The target is an ADP-ribose pyrophosphatase from Bacillota. The site addressed by this 63-residue minibinder is made mostly of strands and loops, where acidic and basic side chains lie among aromatic and aliphatic ones.

Target sequence: MRRDNLVQEWSAGGIIFYGERVLVLSNHRGDTVFPKGHLEVGETPEQAALREVEEEAGIRPEIVSPLGTTEYEFYLPVDRTRRHKTVHWYLMKARDAVVKCDGYEIRSGRYISVTEALRLLTYDLDREKLNMAQEVWLRNRNIN

Starting binder sequence: MKVYRFREDLKKRTMPYRELKRQAIEANGGGAAADAYLSLVEEGNKLYVELIVVIDKDRRDRR

Predicted starting complex, target first:
Amino acid sequence: MRRDNLVQEWSAGGIIFYGERVLVLSNHRGDTVFPKGHLEVGETPEQAALREVEEEAGIRPEIVSPLGTTEYEFYLPVDRTRRHKTVHWYLMKARDAVVKCDGYEIRSGRYISVTEALRLLTYDLDREKLNMAQEVWLRNRNIN
Amino acid sequence: MKVYRFREDLKKRTMPYRELKRQAIEANGGGAAADAYLSLVEEGNKLYVELIVVIDKDRRDRR
Repeated sequence: MRRDNLVQEWSAGGIIFYGERVLVLSNHRGDTVFPKGHLEVGETPEQAALREVEEEAGIRPEIVSPLGTTEYEFYLPVDRTRRHKTVHWYLMKARDAVVKCDGYEIRSGRYISVTEALRLLTYDLDREKLNMAQEVWLRNRNIN
Repeated sequence: MKVYRFREDLKKRTMPYRELKRQAIEANGGGAAADAYLSLVEEGNKLYVELIVVIDKDRRDRR
């Protein structure tokens, strides 16, 4: 029996800083987003976030801290199901500014200022998480 | 719009999600936007992982 009313989805992703700049990706739909994707069977959210960042942006950053989750519901017409999606976010630090996108889903990736990212990001929930990420990032850098 | 569905017995734990998504994109000429949706589906006494890949070419044609 399928759960006809609400299907749960779990994803994880990274908000990656290099210096004062944050990594954003552009997909072929024209969205500006952070790297993220679905948890695979047996993965922890941290493992999924690191795997997705490497797959989509070609980098292996280190996780600085968790940033909590974003959660939302939507209707998927092609499947006629309601979905509840949880995205686990992680603040990450890049080792250098090199980016190698996958070429299939991701058109390009670049490090830009947080001010510019807040303007260009397609989704409000991503902007909200970026604000949280920047606060944590600046606090962490001030300590170290 | 094209929709692809893949199912695998949950116990196998081998679904090549990235490869299946890549194959769907390539079948539609490459460079296409793809959205993926993943769920656990129960039928009878078995659990399955279902991957739904949606390719929507209309977005790329709208300017």

All structures here are predicted, and each effect comes from comparing modelled interfaces, with nothing measured. At the start, the binder's helix faces target Glu55, Tyr104 and Glu105. Its second strand runs past target Arg29, His38, Phe74 and Leu76, and its first and third strands meet the target loop carrying Val78 and Asp79. Each design modifies the best so far, called the incumbent.

The first design changes binder leucine 38 to proline, and predicted binding is much stronger. Leucine, in the second strand, rests against target His38. Proline keeps that contact, adds target Glu9 and makes a backbone hydrogen bond to target Arg83, while the backbone of binder Arg18 bonds to target Glu40. The ring may hold the strand in a favorable shape. This design becomes the incumbent.

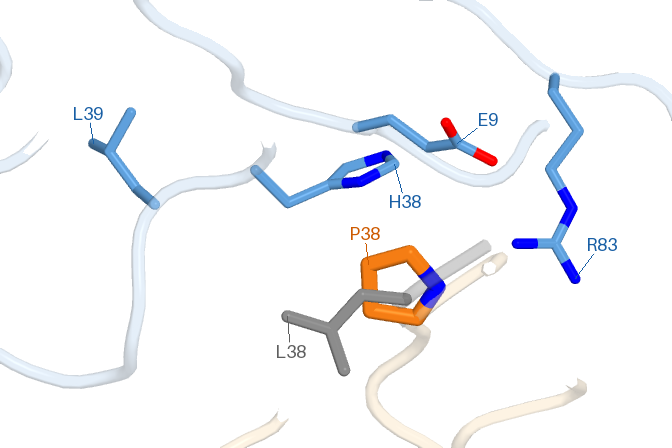
Leucine 38 (gray) to proline (orange), with target Glu9, His38, Leu39 and Arg83 in blue. In every panel, a dashed line is a polar contact in that particular model; some don't hold up in repeat predictions, and the text doesn't count them.

Changing binder isoleucine 52 to leucine makes predicted binding much weaker. Isoleucine, in the third strand, lies against target Asp79. The variant cannot be placed reliably on the target, so there are no new contacts to inspect. Possibly the strand depends on a beta-branched side chain here. Isoleucine stays.

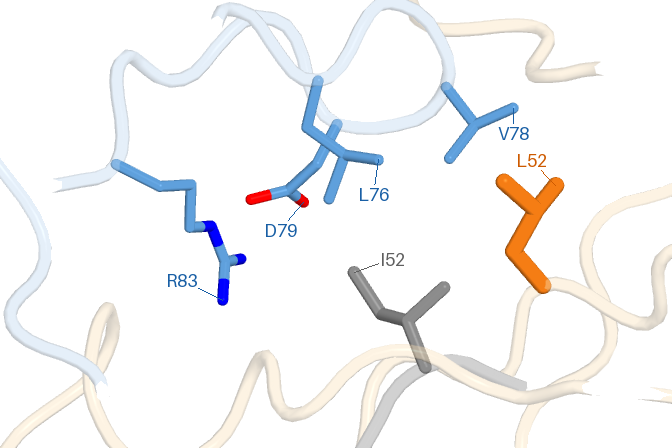
Isoleucine 52 to leucine, overlaid on the earlier pose near target Leu76, Val78, Asp79 and Arg83.

With binder tyrosine 4 to phenylalanine and proline 16 to threonine, predicted binding is essentially unchanged. Neither aromatic residue at position 4, in the first strand, has a lasting target contact, and threonine meets target Glu40 from the loop before the helix as proline does. The incumbent stands.

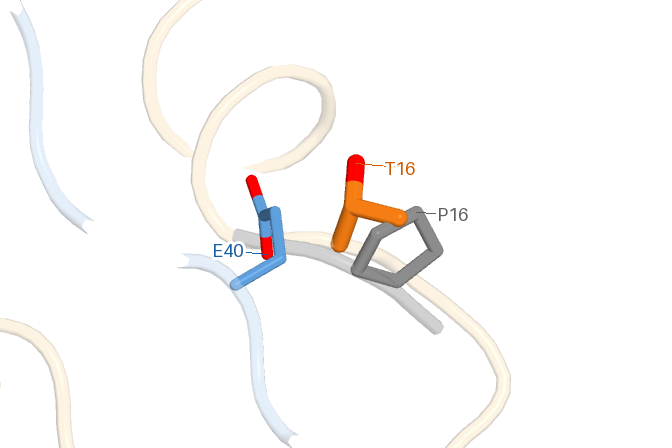
Proline 16 to threonine beside target Glu40.

The next design combines binder proline 16 to threonine, lysine 57 to proline and arginine 62 to tyrosine. Predicted binding is stronger. Thr16 keeps the contact with target Glu40, and Pro57 only grazes target Arg29. In the binder's tail, where Arg62 has no steady partner, tyrosine settles against target Tyr72, Tyr123, Leu125 and Asp126 and hydrogen bonds to the aspartate. Binder Arg63 also engages target Phe74 and Lys85, though binder Met1 leaves target Val78. Anchoring the tail on a largely hydrophobic patch is a plausible cause, but no substitution is isolated. All three carry forward.

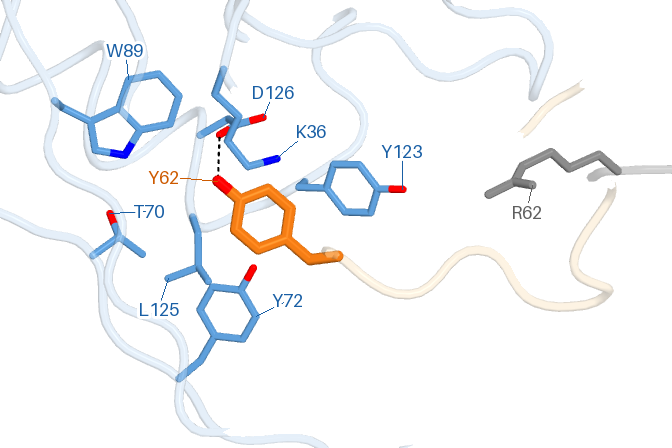
Arginine 62 to tyrosine near target Tyr72, Tyr123, Leu125 and Asp126, with the old binder overlaid on the new pose.

Binder aspartate 35 to serine and alanine 36 to arginine together weaken predicted binding. In the second strand, serine gives up the salt bridge to target Arg29, while arginine forms one with target Glu105. Binder Arg63 also loses target Phe74. The lost contacts or the long, charged side chain at 36 could be responsible, and neither substitution is kept.

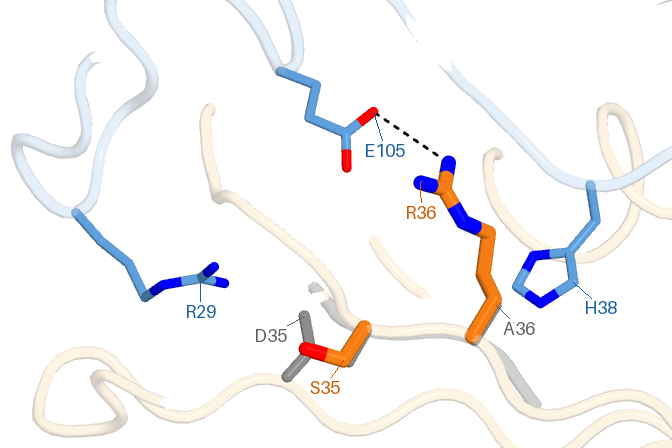
Aspartate 35 to serine and alanine 36 to arginine, with target Arg29, His38 and Glu105.

Changing binder aspartate 35 to lysine and arginine 60 to threonine leaves predicted binding about level. Lysine replaces the salt bridge to target Arg29 with a like charge, while threonine removes a like charge near that same arginine. Binder Tyr62 loses part of its hold, and contacts appear with target Arg29, Val78 and Tyr104. These effects may cancel, and the salt bridge looks dispensable. The incumbent remains.

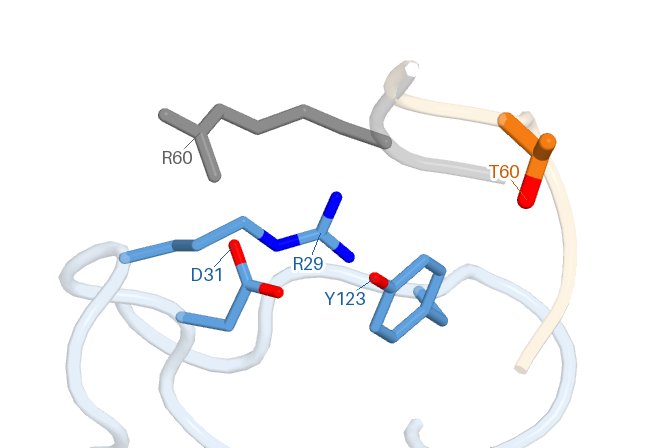
Arginine 60 to threonine near target Arg29, Asp31 and Tyr123.

For binder isoleucine 25 to histidine with tyrosine 37 to isoleucine, predicted binding is far weaker. His25, in the helix, adds contact with target Tyr104 and a hydrogen bond to target Glu105. Ile37, in the second strand, keeps target Leu76 but trades Phe74 for Arg83. Despite gains elsewhere, binder Glu26 loses target Tyr104 and binder Pro38 loses target Glu9. Either a shorter reach at 37 or a disturbed helix could explain the drop. Both substitutions are discarded.

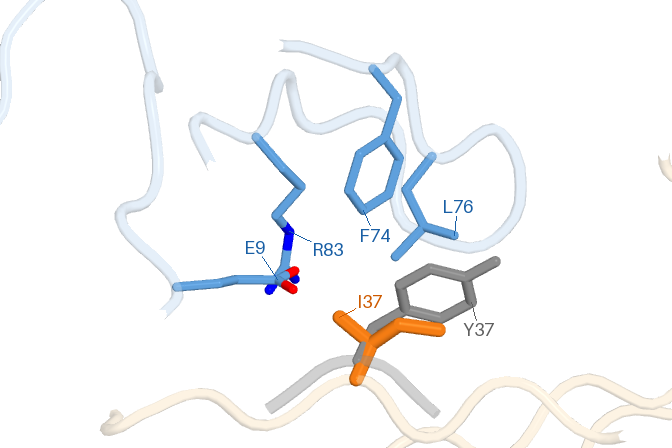
Tyrosine 37 to isoleucine among target Glu9, Phe74, Leu76 and Arg83.

A design with binder arginine 22 to phenylalanine, valine 41 to glutamine and valine 49 to tyrosine shows no clear change in predicted binding. On the helix, phenylalanine loses arginine's hydrogen bond to target Tyr104 but lies against both Tyr104 and Glu105, perhaps an even exchange. The new strand residues at 41 and 49 make no persistent target contact. None is adopted.

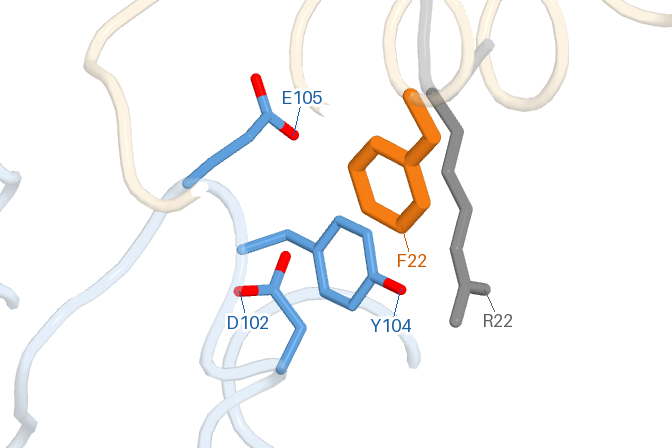
Arginine 22 to phenylalanine beside target Asp102, Tyr104 and Glu105.

Binder tyrosine 17 to phenylalanine, serine 39 to phenylalanine and tyrosine 62 to glutamine leave predicted binding much the same. Phe17 loses target Leu39 but retains the backbone hydrogen bond to target Glu40, and Phe39 reaches target Arg3 and Val7. Gln62 loses target Asp126 yet still covers Tyr72, Tyr123 and Leu125, suggesting that this patch does not strictly need an aromatic partner. The incumbent holds.

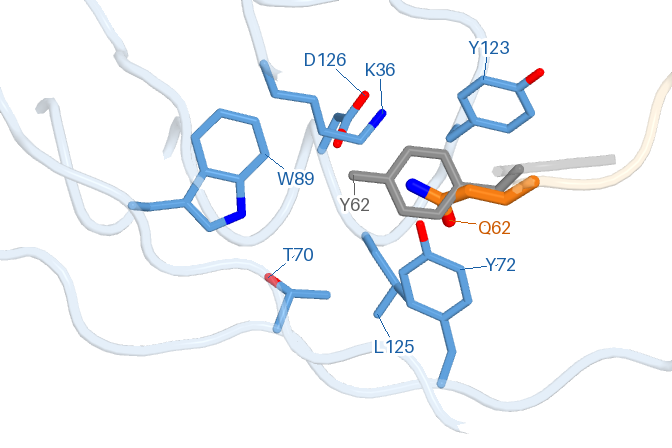
Tyrosine 62 to glutamine, with target Tyr72, Tyr123, Leu125 and Asp126.

On its own, binder arginine 60 to tryptophan makes little difference to predicted binding. It removes a positive charge near target Arg29 and lays a large ring on target Leu76, Pro77 and Val78. However, binder Tyr62 loses target Asp126 and binder Arg63 loses target Phe74. The tail seems to exchange one foothold for another, and arginine stays.

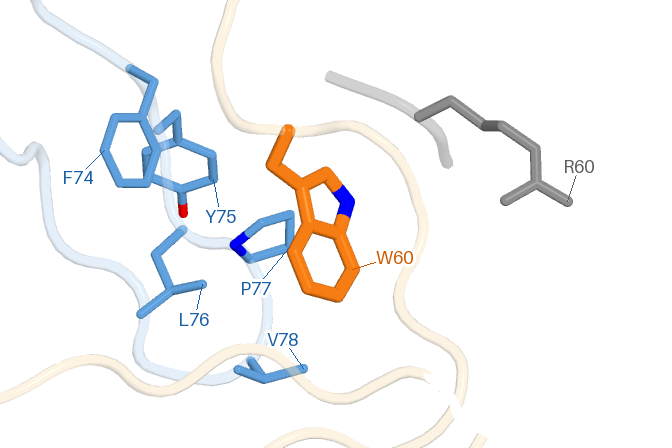
Arginine 60 to tryptophan near target Phe74 through Val78, with the old binder overlaid on the new pose.

After changing binder tyrosine 17 to histidine, predicted binding is comparable to the incumbent's. At the start of the helix, histidine gives up target Leu39 but preserves the packing and backbone hydrogen bond with target Glu40. Phenylalanine behaves likewise, so the backbone probably matters more than the kind of ring. Tyrosine is retained.

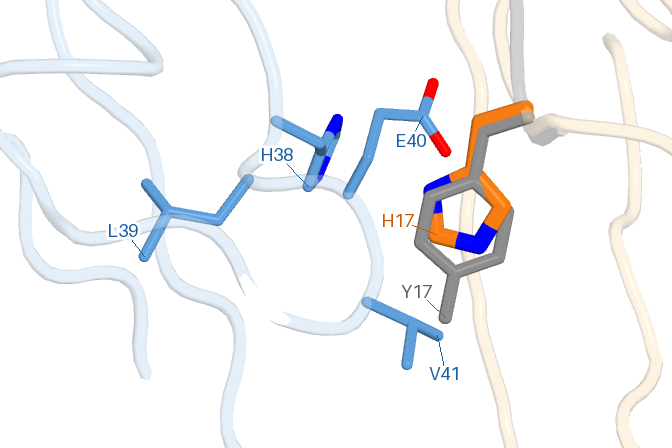
Tyrosine 17 to histidine beside target His38, Leu39, Glu40 and Val41.

Next come binder arginine 13 to histidine, threonine 16 to proline and asparagine 45 to aspartate, and predicted binding holds steady. All lie in loops. His13 loses arginine's salt bridge to target Glu40 and its contact with target Val41, Pro16 only brushes Glu40, and position 45 stays unengaged. New contacts with target His28, Arg83 and Tyr104 may compensate. Nothing carries forward.

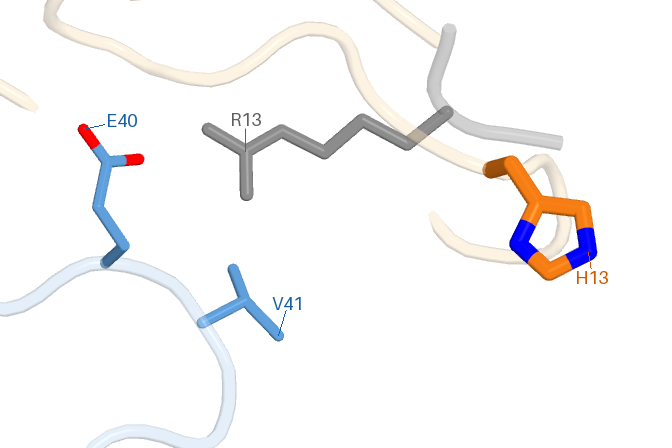
Arginine 13 to histidine near target Glu40 and Val41.

Pairing binder threonine 16 to arginine with tyrosine 37 to asparagine makes predicted binding far weaker. In the incumbent, threonine touches target Glu40 and tyrosine covers target Phe74 and Leu76, whereas the variant finds no dependable placement. A small polar asparagine seems ill suited to that hydrophobic surface, but this pair cannot apportion blame. The design is dropped.

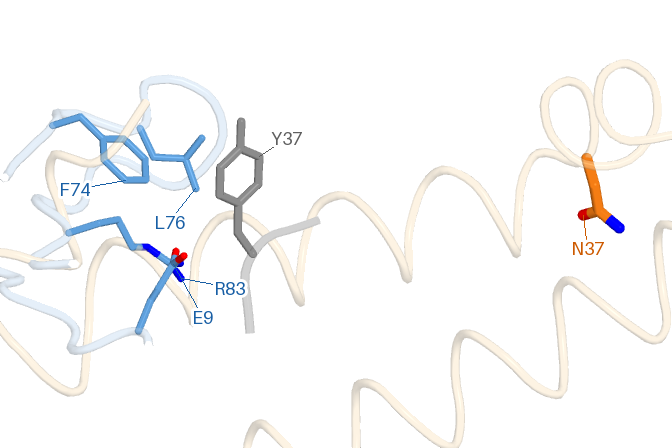
Tyrosine 37 to asparagine, overlaid on the earlier pose near target Glu9, Phe74, Leu76 and Arg83.

With binder proline 38 to lysine and tyrosine 62 to phenylalanine, predicted binding is weaker. Lysine keeps the backbone hydrogen bond to target Arg83 but loses Glu9 and His38. Phenylalanine only skims target Tyr123, and binder Arg63 releases target Phe74 and Lys85. Both strand and tail lose contacts, so the missing hydroxyl cannot be singled out. The incumbent stands.

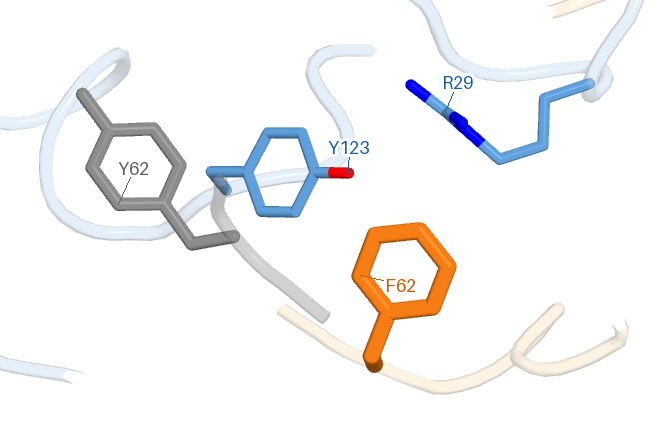
Tyrosine 62 to phenylalanine near target Arg29 and Tyr123, with the old binder overlaid on the new pose.

Binder threonine 16 to arginine, now alone, gives much weaker predicted binding. Threonine's contact with target Glu40 might suggest an opportunity for a salt bridge, yet no reliable complex emerges. Since threonine and proline are both tolerated, this position probably needs a compact residue. Arginine alone also suffices to explain the earlier loss alongside Asn37, leaving that asparagine's effect unknown. Threonine stays.

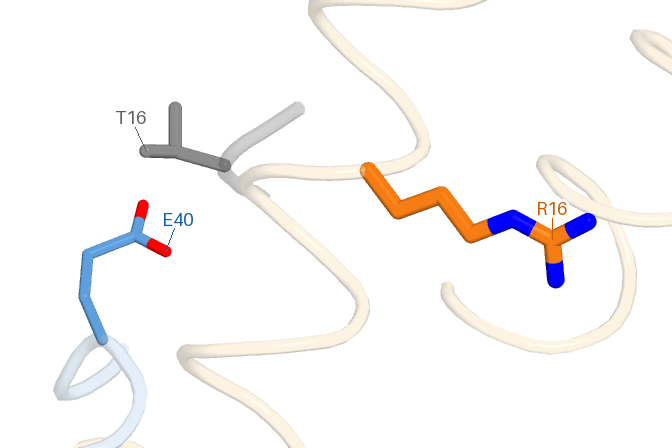
Threonine 16 to arginine, overlaid on the earlier pose beside target Glu40.

Changing binder threonine 16 to proline and proline 38 to leucine restores two starting residues, and predicted binding weakens sharply. Pro16 makes only glancing contact with target Glu40. Leu38 sits loosely by target Glu9 and His38 without the backbone hydrogen bond to Arg83, and binder Glu26 and Arg63 lose interactions too. As the exchange at 16 is tolerated in other designs, losing Pro38 is the likelier cause. Neither reversal is kept.

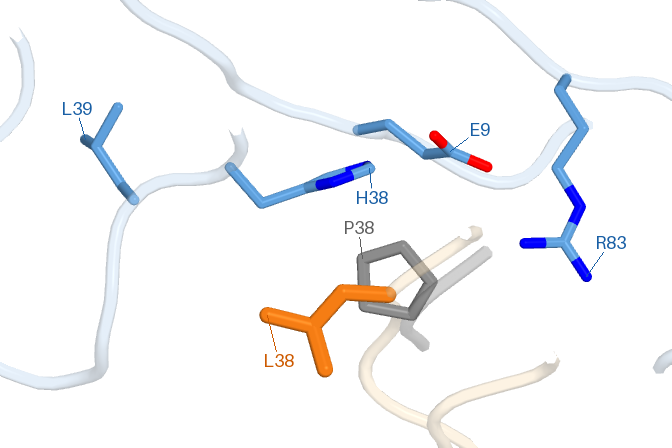
Proline 38 to leucine among target Glu9, His38, Leu39 and Arg83.

Binder arginine 18 to tyrosine plus tyrosine 37 to methionine leaves predicted binding about where it is. Tyr18 loses the salt bridge to target Glu55 but still rests against it and keeps the backbone bond to target Glu40. Met37 holds target Phe74 and Leu76 and adds Glu9 and Arg83. A long, flexible hydrophobic chain can apparently stand in for the ring, reaching Phe74 where isoleucine does not. The incumbent remains.

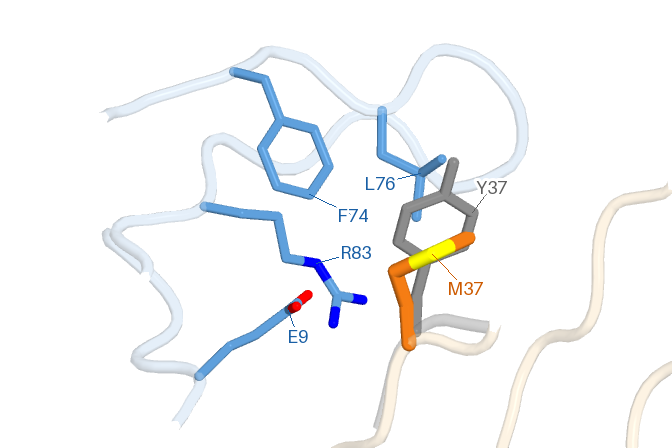
Tyrosine 37 to methionine, with target Glu9, Phe74, Leu76 and Arg83.

A design changing binder alanine 32 to tyrosine and alanine 36 to isoleucine has stronger predicted binding. Both alanines scarcely reach the target. From the loop after the helix, tyrosine now lies against target His28 and Tyr104, while isoleucine meets target His38 from the second strand. Binder Ile52 gains target Val78, and the backbone of binder Asp56 bonds to target Arg29. The larger side chains probably fill spare room, though their separate contributions are unknown. This becomes the incumbent.

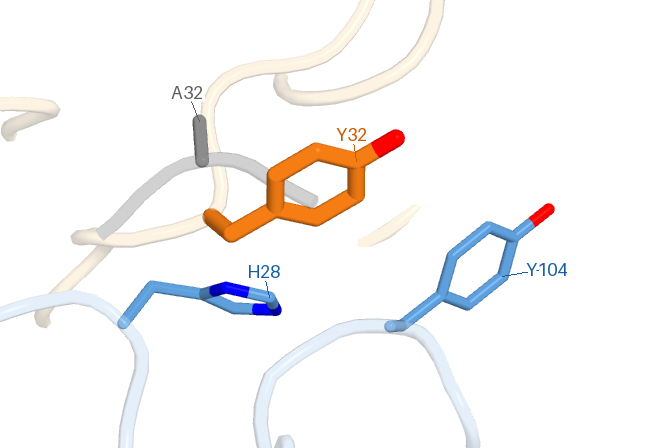
Alanine 32 to tyrosine beside target His28 and Tyr104.

With binder arginine 13 to leucine and serine 39 to asparagine, predicted binding becomes weaker. Leucine keeps the contact with target Val41, and asparagine hydrogen bonds to target Asp79 and Arg83 where serine hardly engages. However, binder Thr16 and Arg18 lose their interactions with target Glu40, and binder Ile36 leaves target His38. The new bonds may come at the expense of the wider fit. Neither substitution is kept.

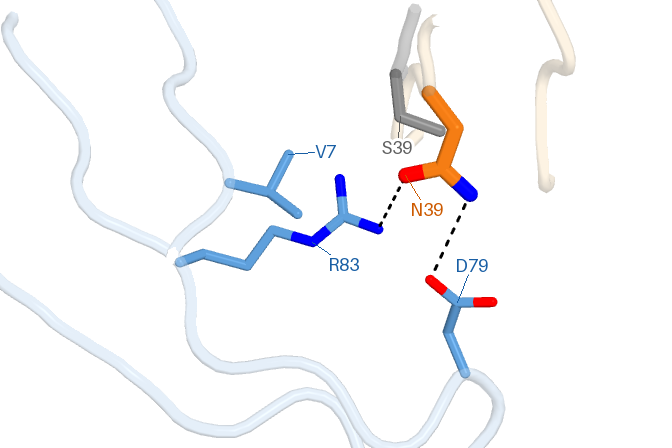
Serine 39 to asparagine near target Val7, Asp79 and Arg83.

The best design overall carries proline 16 to threonine, alanine 32 to tyrosine, alanine 36 to isoleucine, leucine 38 to proline, lysine 57 to proline and arginine 62 to tyrosine. Its predicted binding is much stronger than the starting binder's, and its interface is modelled with confidence.

Final binder sequence: MKVYRFREDLKKRTMTYRELKRQAIEANGGGYAADIYPSLVEEGNKLYVELIVVIDPDRRDYR

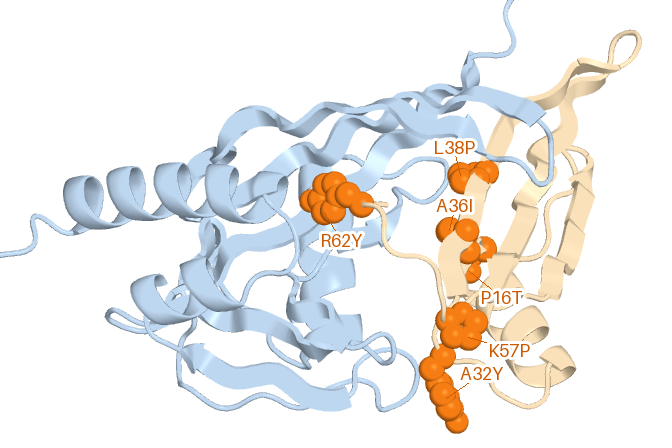
The final complex, with the target pale blue, the binder pale orange and side chains that differ from the start as orange spheres.

The predictions favor a binder whose second strand fits closely against the target. Proline at binder position 38, meeting target Glu9, His38 and Arg83, has the clearest support. Beside it, position 37 suits a side chain that reaches target Phe74 and Leu76, such as tyrosine or methionine. Binder Tyr32 and Ile36 are favored as a pair, covering target His28, Tyr104 and His38. In the tail, position 62 is best placed against target Tyr72, Tyr123 and Leu125, with tyrosine in the best design and glutamine apparently tolerated. The helix supplies backbone hydrogen bonds to target Glu40 and side-chain contacts with target Glu55, Tyr104 and Glu105, and it accepts some variation at binder positions 17, 18 and 22.

The predictions most clearly disfavor arginine at binder position 16, leucine in place of isoleucine at 52, and leucine at 38. Ser35 with Arg36, His25 with Ile37, Lys38 with Phe62, and Leu13 with Asn39 are disfavored as binder pairs. An added salt bridge or hydrogen bond does not ensure stronger predicted binding on this surface, where the favored designs extend close packing while preserving the fit already present.